The target is the small ribosomal subunit protein uS10 from Lachnoclostridium phytofermentans. The binding site spans a helix, the neighbouring strands and the loop between them, forming a hydrophobic patch with polar and charged edges.

Target sequence: MANQVMRITLKAYDHHLIDASAGKIIETVKKTGSKVSGPVPLPTKKEIVTVLRAVHKYKDSREQFEQRTHKRLIDIIAPTQKTVDALSRLEMPAGVYIDIKMKAK

The starting design is a helical minibinder of 66 residues: SRAIEELRRLVERARRAVERAPGSPLARRVHRIAERQYRKAKHRPPSALGFPLRLVEALVAFIEQQ

Co-folded model of the target and the binder:
Amino acid sequence: MANQVMRITLKAYDHHLIDASAGKIIETVKKTGSKVSGPVPLPTKKEIVTVLRAVHKYKDSREQFEQRTHKRLIDIIAPTQKTVDALSRLEMPAGVYIDIKMKAK
Amino acid sequence: SRAIEELRRLVERARRAVERAPGSPLARRVHRIAERQYRKAKHRPPSALGFPLRLVEALVAFIEQQ
Repeated sequence: MANQVMRITLKAYDHHLIDASAGKIIETVKKTGSKVSGPVPLPTKKEIVTVLRAVHKYKDSREQFEQRTHKRLIDIIAPTQKTVDALSRLEMPAGVYIDIKMKAK
Repeated sequence: SRAIEELRRLVERARRAVERAPGSPLARRVHRIAERQYRKAKHRPPSALGFPLRLVEALVAFIEQQ
């Protein structure tokens, strides 16, 4: 692993959840002595969700909700065996989507 | 569960990678990590398995390319 970078991409609808999760990953990596870059906030994806509400007697009622997908990028440079072991013990809450790629430097 | 079955398959892929490169400390380490995650998965809620599954998948894919 000395010549590799582990790239972790986090996505969540809840910014508290994603920031807590990113912090936990970074803290864990730092404790094991590996170099870490991030968390880098990537552009937030916004979606408009339209929901029909109970109809008033003389007109339709609609509500719009903005749904935001927060994104964070974390790179772990040359992760050690200790780092991989510590990461393997982590638990992430429901609602955090994770993508992990190993890349050569 | 589906995550547990995916972990089982990753353990098998890692085992085959070790057989192809028996002198690789990395391949043996990834195999041990995959096995531990598979054993633990039986006692964890499905919502907790996302991170370990993605981690093991990335590691196994990497040793298969070696």

All structures and binding outcomes here come from computation, and none has been measured. At the start, binder helix 2 lies against Val84, Asp85 and Ser88 of the target helix, while binder helix 3 covers target Leu87, Ile98 and Ile100. Each design is made from and compared with the best so far, called the working design.

Design 1 is Q37S/A58Y/F62Y. Binder Gln37 hydrogen-bonds to the backbone of target Ser88, Ala58 rests on target Ile100, and Phe62 meets target Gln4 and Met102. Predicted affinity is far lower. No reliable pose emerges; crowding by tyrosine or loss of the hydrogen bond could be responsible.

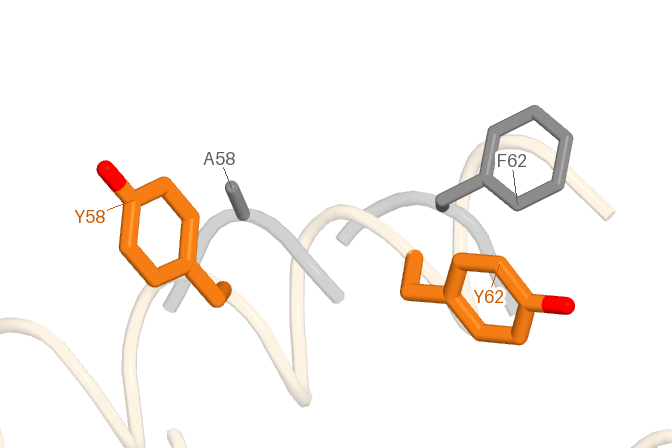
F62Y and A58Y with the old binder laid onto the new pose, old side chains gray and new ones orange; target residues, blue elsewhere, are too distant to draw. Here and below, any dashes link polar atoms that lie close in one sampled model; only those that persist from model to model count as bonds in the text.

Design 2 carries A27V/Y38H/R54H. Of these binder residues only Arg54 has a steady partner, target Ile100. Computed binding is about unchanged. Binder His54 keeps that contact and the other two positions stay off the interface, so arginine seems dispensable here.

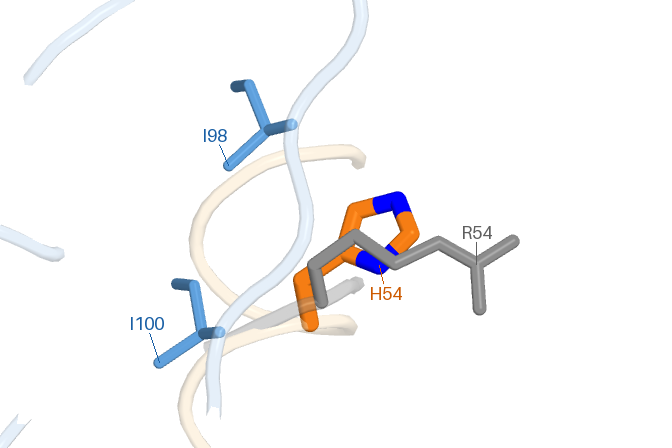
R54H beside target Ile98 and Ile100.

Design 3, Y38H/F51W/F62W, changes the binder's noncontacting Tyr38, its Phe62 on the target strands, and its Phe51, which nestles among target Ile25, Leu87, Met92, Ile98 and Ile100. It scores far below the working design. The binder cannot be placed with confidence, perhaps because one or both tryptophans are too bulky.

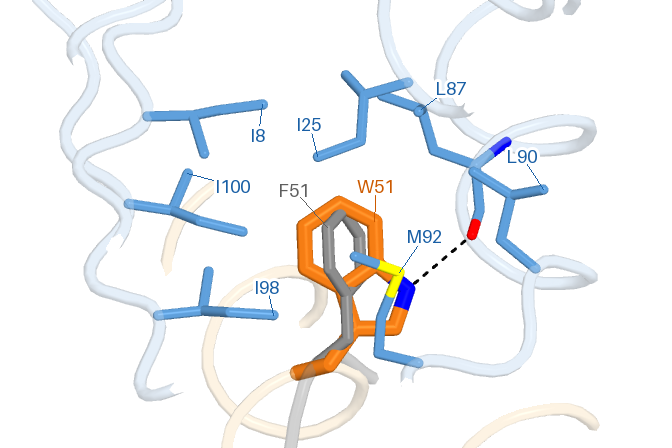
F51W among target Ile8, Ile25, Leu87, Leu90, Met92, Ile98 and Ile100.

Design 4 is P25E/R54K. Binder Pro25, in helix 2, has no lasting target contact, and Arg54 leans on target Ile100. The pair is predicted to strengthen binding and becomes the working design. Lys54 keeps the same partner and Glu25 finds none, while binder Ile33 and Phe62 pick up target Gln81 and Lys103, respectively. A small adjustment of the helices may be involved, but neither mutation can be credited alone.

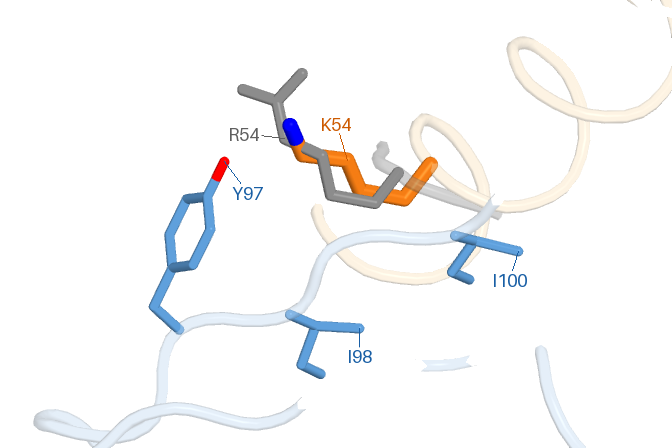
R54K beside target Tyr97, Ile98 and Ile100.

In design 5, K54R/F62W, the outgoing lysine touches target Ile100 and the phenylalanine touches target Gln4, Met102, Lys103 and Ala104. Computed binding goes down. Binder Arg54 holds the lysine's contact, but Trp62 reaches only target Gln4 and Met102. The larger ring may fit the strand end less well, though the return to arginine could also matter.

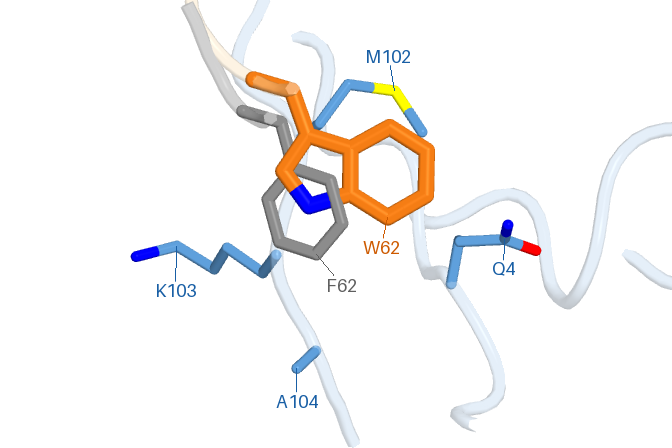
F62W with target Gln4, Met102, Lys103 and Ala104.

Design 6 is L26F/S47A/F51Y. Binder Leu26 touches target Met1, Ser47 has no steady partner, and Phe51 fills the hydrophobic patch. Predicted affinity is slightly higher, and all three mutations are carried forward. Binder Phe26 now also reaches target Gln81 and Val84. Binder Tyr51 keeps much of the ring packing and hydrogen-bonds to the backbone of target Leu87. A hydroxyl that finds a backbone partner can suit an otherwise nonpolar pocket, so either aromatic mutation may contribute.

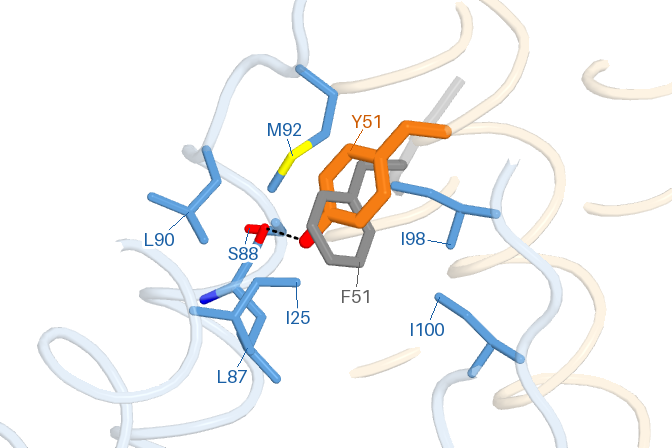
F51Y among target Ile25, Leu87, Ser88, Leu90, Met92, Ile98 and Ile100.

Design 7, R36H/K54N, replaces two positive side chains. Binder Arg36 forms a salt bridge with target Asp85 and a hydrogen bond with Ser88, but lies near the like-charged target Arg89. Binder Lys54 now pairs with target Asp99. The result scores level with the working design. His36 leaves the interface, and Asn54 hydrogen-bonds to the backbone of target Ile98. That bond and reduced repulsion may offset the lost salt bridges.

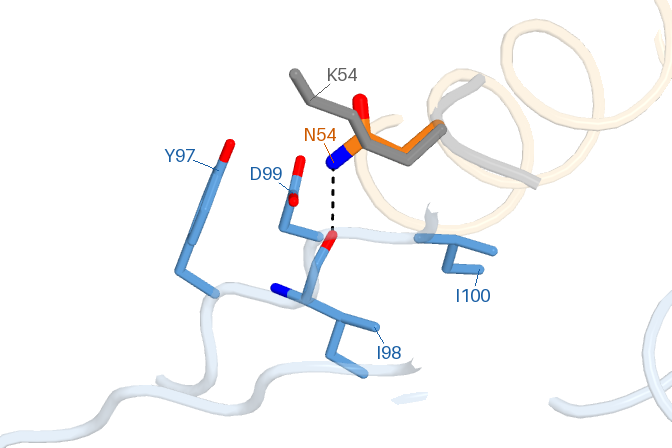
K54N along target Tyr97, Ile98, Asp99 and Ile100.

Design 8 makes the single mutation K54I, removing the charge that faces target Asp99. Predicted affinity stays about the same. Binder Ile54 lies against target Asp99 and Ile100, suggesting that packing can stand in for this salt bridge.

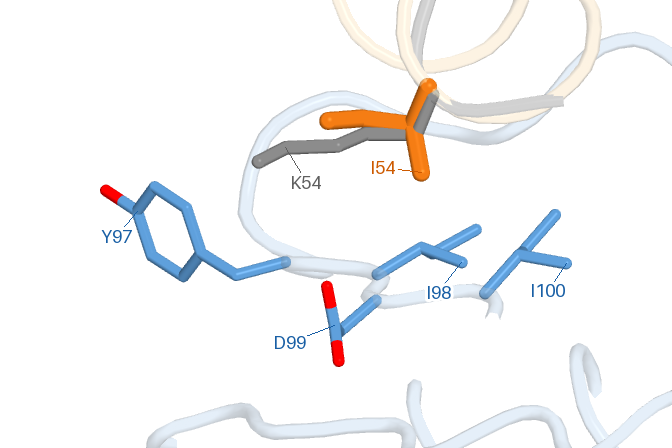
K54I along target Tyr97, Ile98, Asp99 and Ile100.

Design 9, F26H, alters the binder ring that spans target Met1, Gln81 and Val84. It is expected to reduce affinity. His26 retains only target Met1, so the smaller, more polar ring may suit this spot poorly, although lost contact need not be the whole cause.

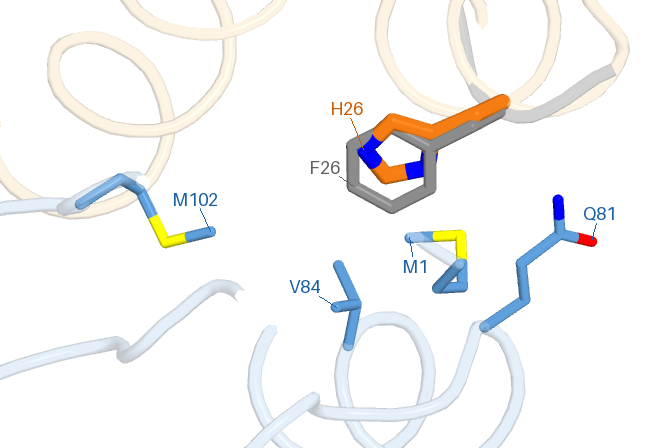
F26H with target Met1, Gln81, Val84 and Met102.

Design 10 is K54W, again replacing the binder's partner for target Asp99. Computed binding goes down sharply. There is no trustworthy pose to inspect. Since asparagine and isoleucine are tolerated, the bulk of tryptophan is a likelier cause than the missing charge.

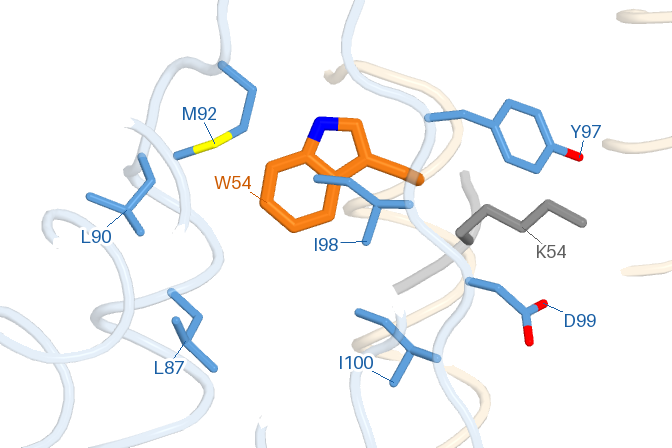
K54W with target Leu87, Leu90, Met92, Tyr97, Ile98, Asp99 and Ile100.

Design 11, Q65S, changes a residue near the end of binder helix 3 that makes no regular contact with the target. It scores above the working design and takes its place. Ser65 is also off the interface, and the salt bridge from binder Arg36 to target Asp85 disappears. The contacts do not explain the gain.

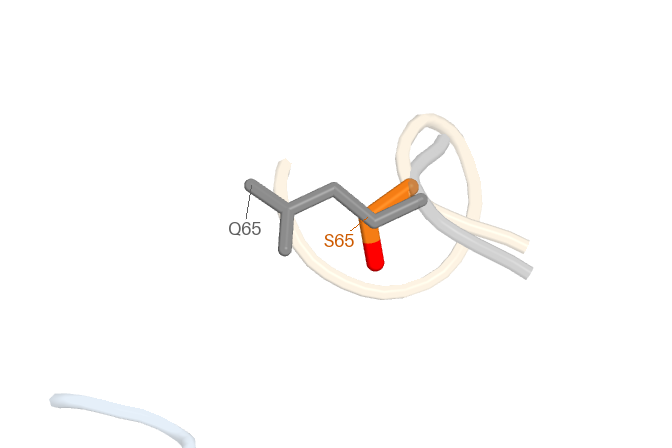
Q65S, with no target residue near enough to draw.

Design 12 is R29L/F62M. Binder Arg29 lies against target Gln81 and Asp85, with a hydrogen bond to the first and a salt bridge to the second; binder Phe62 covers target Gln4 and Met102. Computed binding holds steady. Both replacements keep their packing partners, and binder Arg36 regains target Asp85, which may compensate for the lost charge pair.

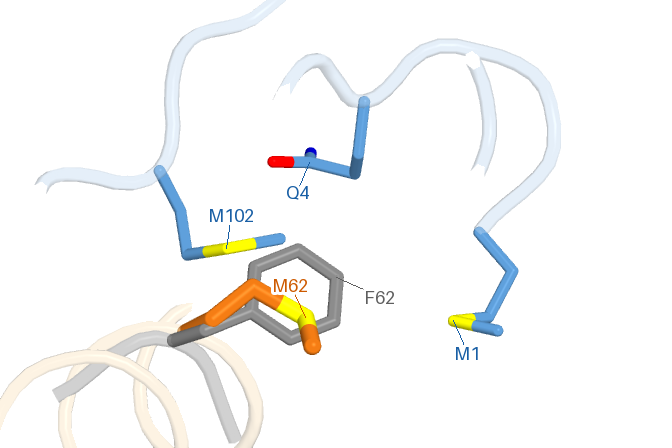
F62M with target Met1, Gln4 and Met102.

Design 13, R29T, shortens the binder side chain facing target Gln81 and Asp85. Little change in affinity is predicted. Thr29 still touches and hydrogen-bonds to target Gln81, while binder Ile33 and Arg36 engage target Asp85, apparently sharing out the old arginine's work.

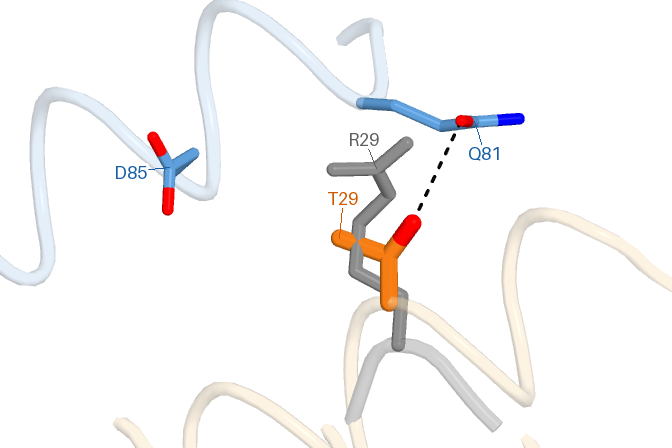
R29T facing target Gln81 and Asp85.

Design 14, F26Q, takes the binder's ring away from target Met1, Gln81 and Val84. It scores about even with the working design. Gln26 touches only target Met1, just as histidine does. The ring therefore seems optional, and the contacts leave the difference between the two polar replacements unexplained.

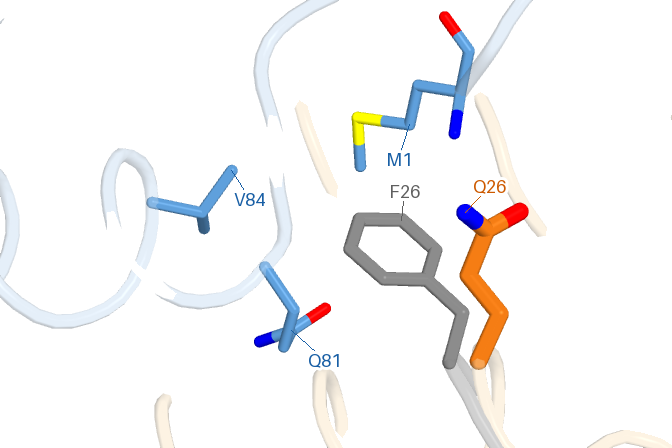
F26Q with target Met1, Gln81 and Val84.

Design 15 is L55V. Binder Leu55 sits centrally, touching Leu87 and Ser88 on the target helix and Met6 and Ile100 on the target strands. The mutation is predicted to weaken binding greatly. Val55 loses target Met6 and Leu87. The shorter, beta-branched side chain probably leaves a gap in the hydrophobic core of the interface, and it is also less suited to a helix.

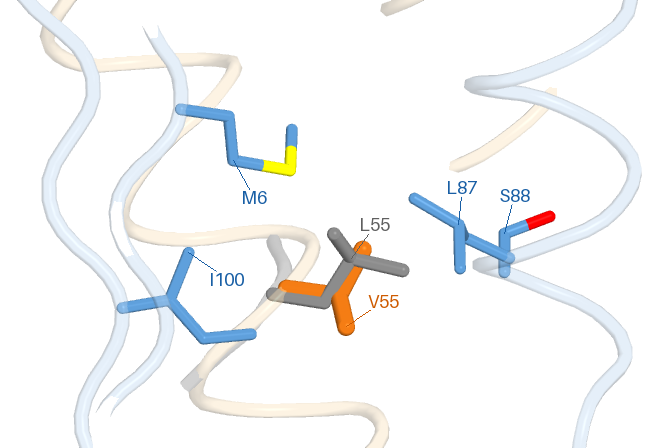
L55V among target Met6, Leu87, Ser88 and Ile100.

Design 16, R29N, again replaces the binder arginine that holds target Gln81 and Asp85. Predicted affinity is lower. Asn29 only grazes target Gln81, and binder Phe26 loses target Met1. Leucine and threonine both maintain packing here, so that contact may matter more than charge.

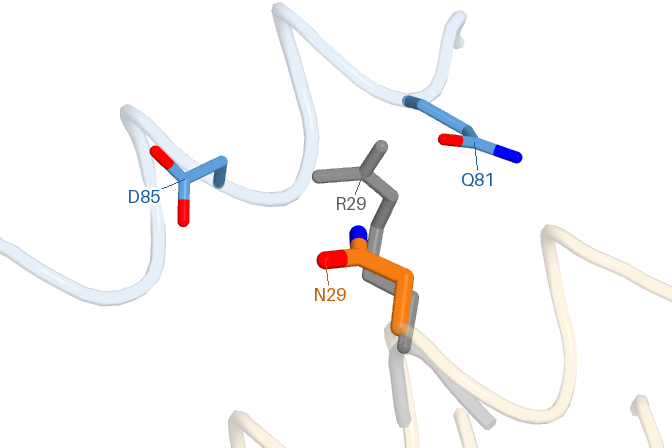
R29N facing target Gln81 and Asp85.

Design 17, G50A, adds a methyl group in binder helix 3, where the glycine has no consistent target partner. Computed binding hardly moves. Ala50 gains no partner either, and any helix stabilization from alanine seems too small to register.

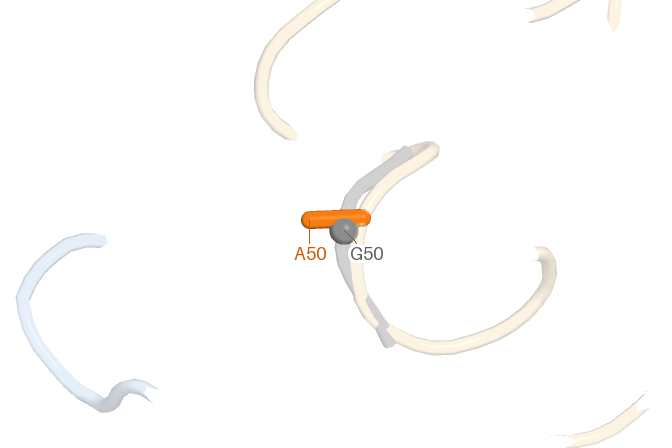
G50A, with no target residue within drawing distance.

Design 18 combines R29L/Q37N/G50A. Binder Arg29 engages target Gln81 and Asp85, Gln37 bonds to the backbone of target Ser88, and Gly50 makes no steady contact. Expected affinity is essentially unchanged. Leu29 preserves the packing, whereas Asn37 only brushes target Ser88. New bonds from binder Arg36 to target Asp85 and Ser88 may make up the difference.

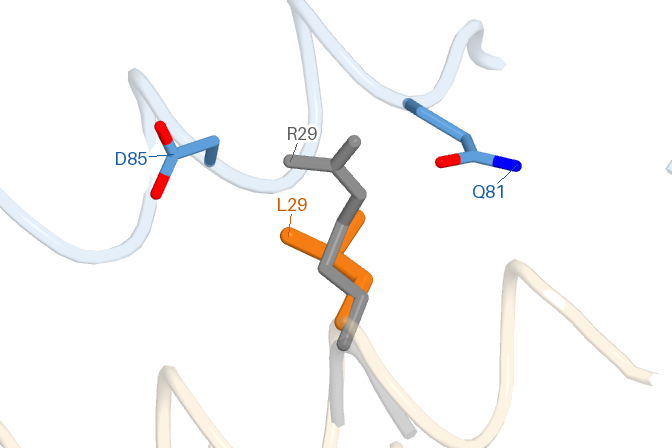
R29L facing target Gln81 and Asp85.

Design 19, Y51F/K54H, removes the binder's hydrogen bond to the backbone of target Leu87 and its salt bridge to target Asp99. It scores far below the working design. The binder shifts, with Phe51 still in the patch but off target Met92, and His54 against target Ile100. Because other designs tolerate losing the salt bridge, the missing hydroxyl is the likelier cause, though this pair does not isolate it.

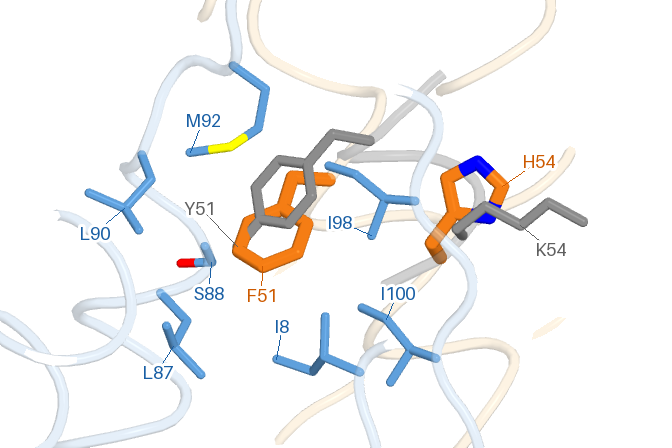
Y51F and K54H with target Ile8, Leu87, Ser88, Leu90, Met92, Ile98 and Ile100.

The best overall is design 11, which carries P25E/L26F/S47A/F51Y/R54K/Q65S and has far higher predicted affinity than the start, with a confidently modelled interface.

Final sequence: SRAIEELRRLVERARRAVERAPGSEFARRVHRIAERQYRKAKHRPPAALGYPLKLVEALVAFIESQ

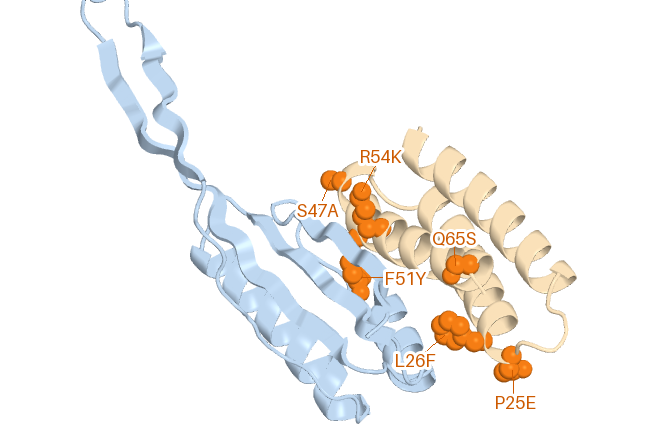
The final complex, target pale blue and binder pale orange, with side chains that differ from the start as orange spheres.

The predictions favor a binder anchored by helix 3 on the target's hydrophobic patch. Binder position 55 needs the reach of leucine to meet target Met6 and Leu87. At binder position 51, the favored designs have tyrosine, which packs among nonpolar residues while bonding to the target backbone. Around these, binder Ala58 and Leu59 cover target Ile100 and Val84, and phenylalanine or methionine at position 62 covers target Gln4 and Met102.

The edges allow more variety, and no single salt bridge appears essential. Binder position 29 accepts arginine, leucine or threonine, all of which pack against target Gln81; position 54 accepts lysine, asparagine or isoleucine; and position 26 accepts phenylalanine or glutamine. The predictions disfavor Val55, Trp54, Asn29 and His26 in the binder. They also caution against larger aromatics at binder positions 58 and 62 and tryptophan at 51, although that evidence comes only from combined mutations.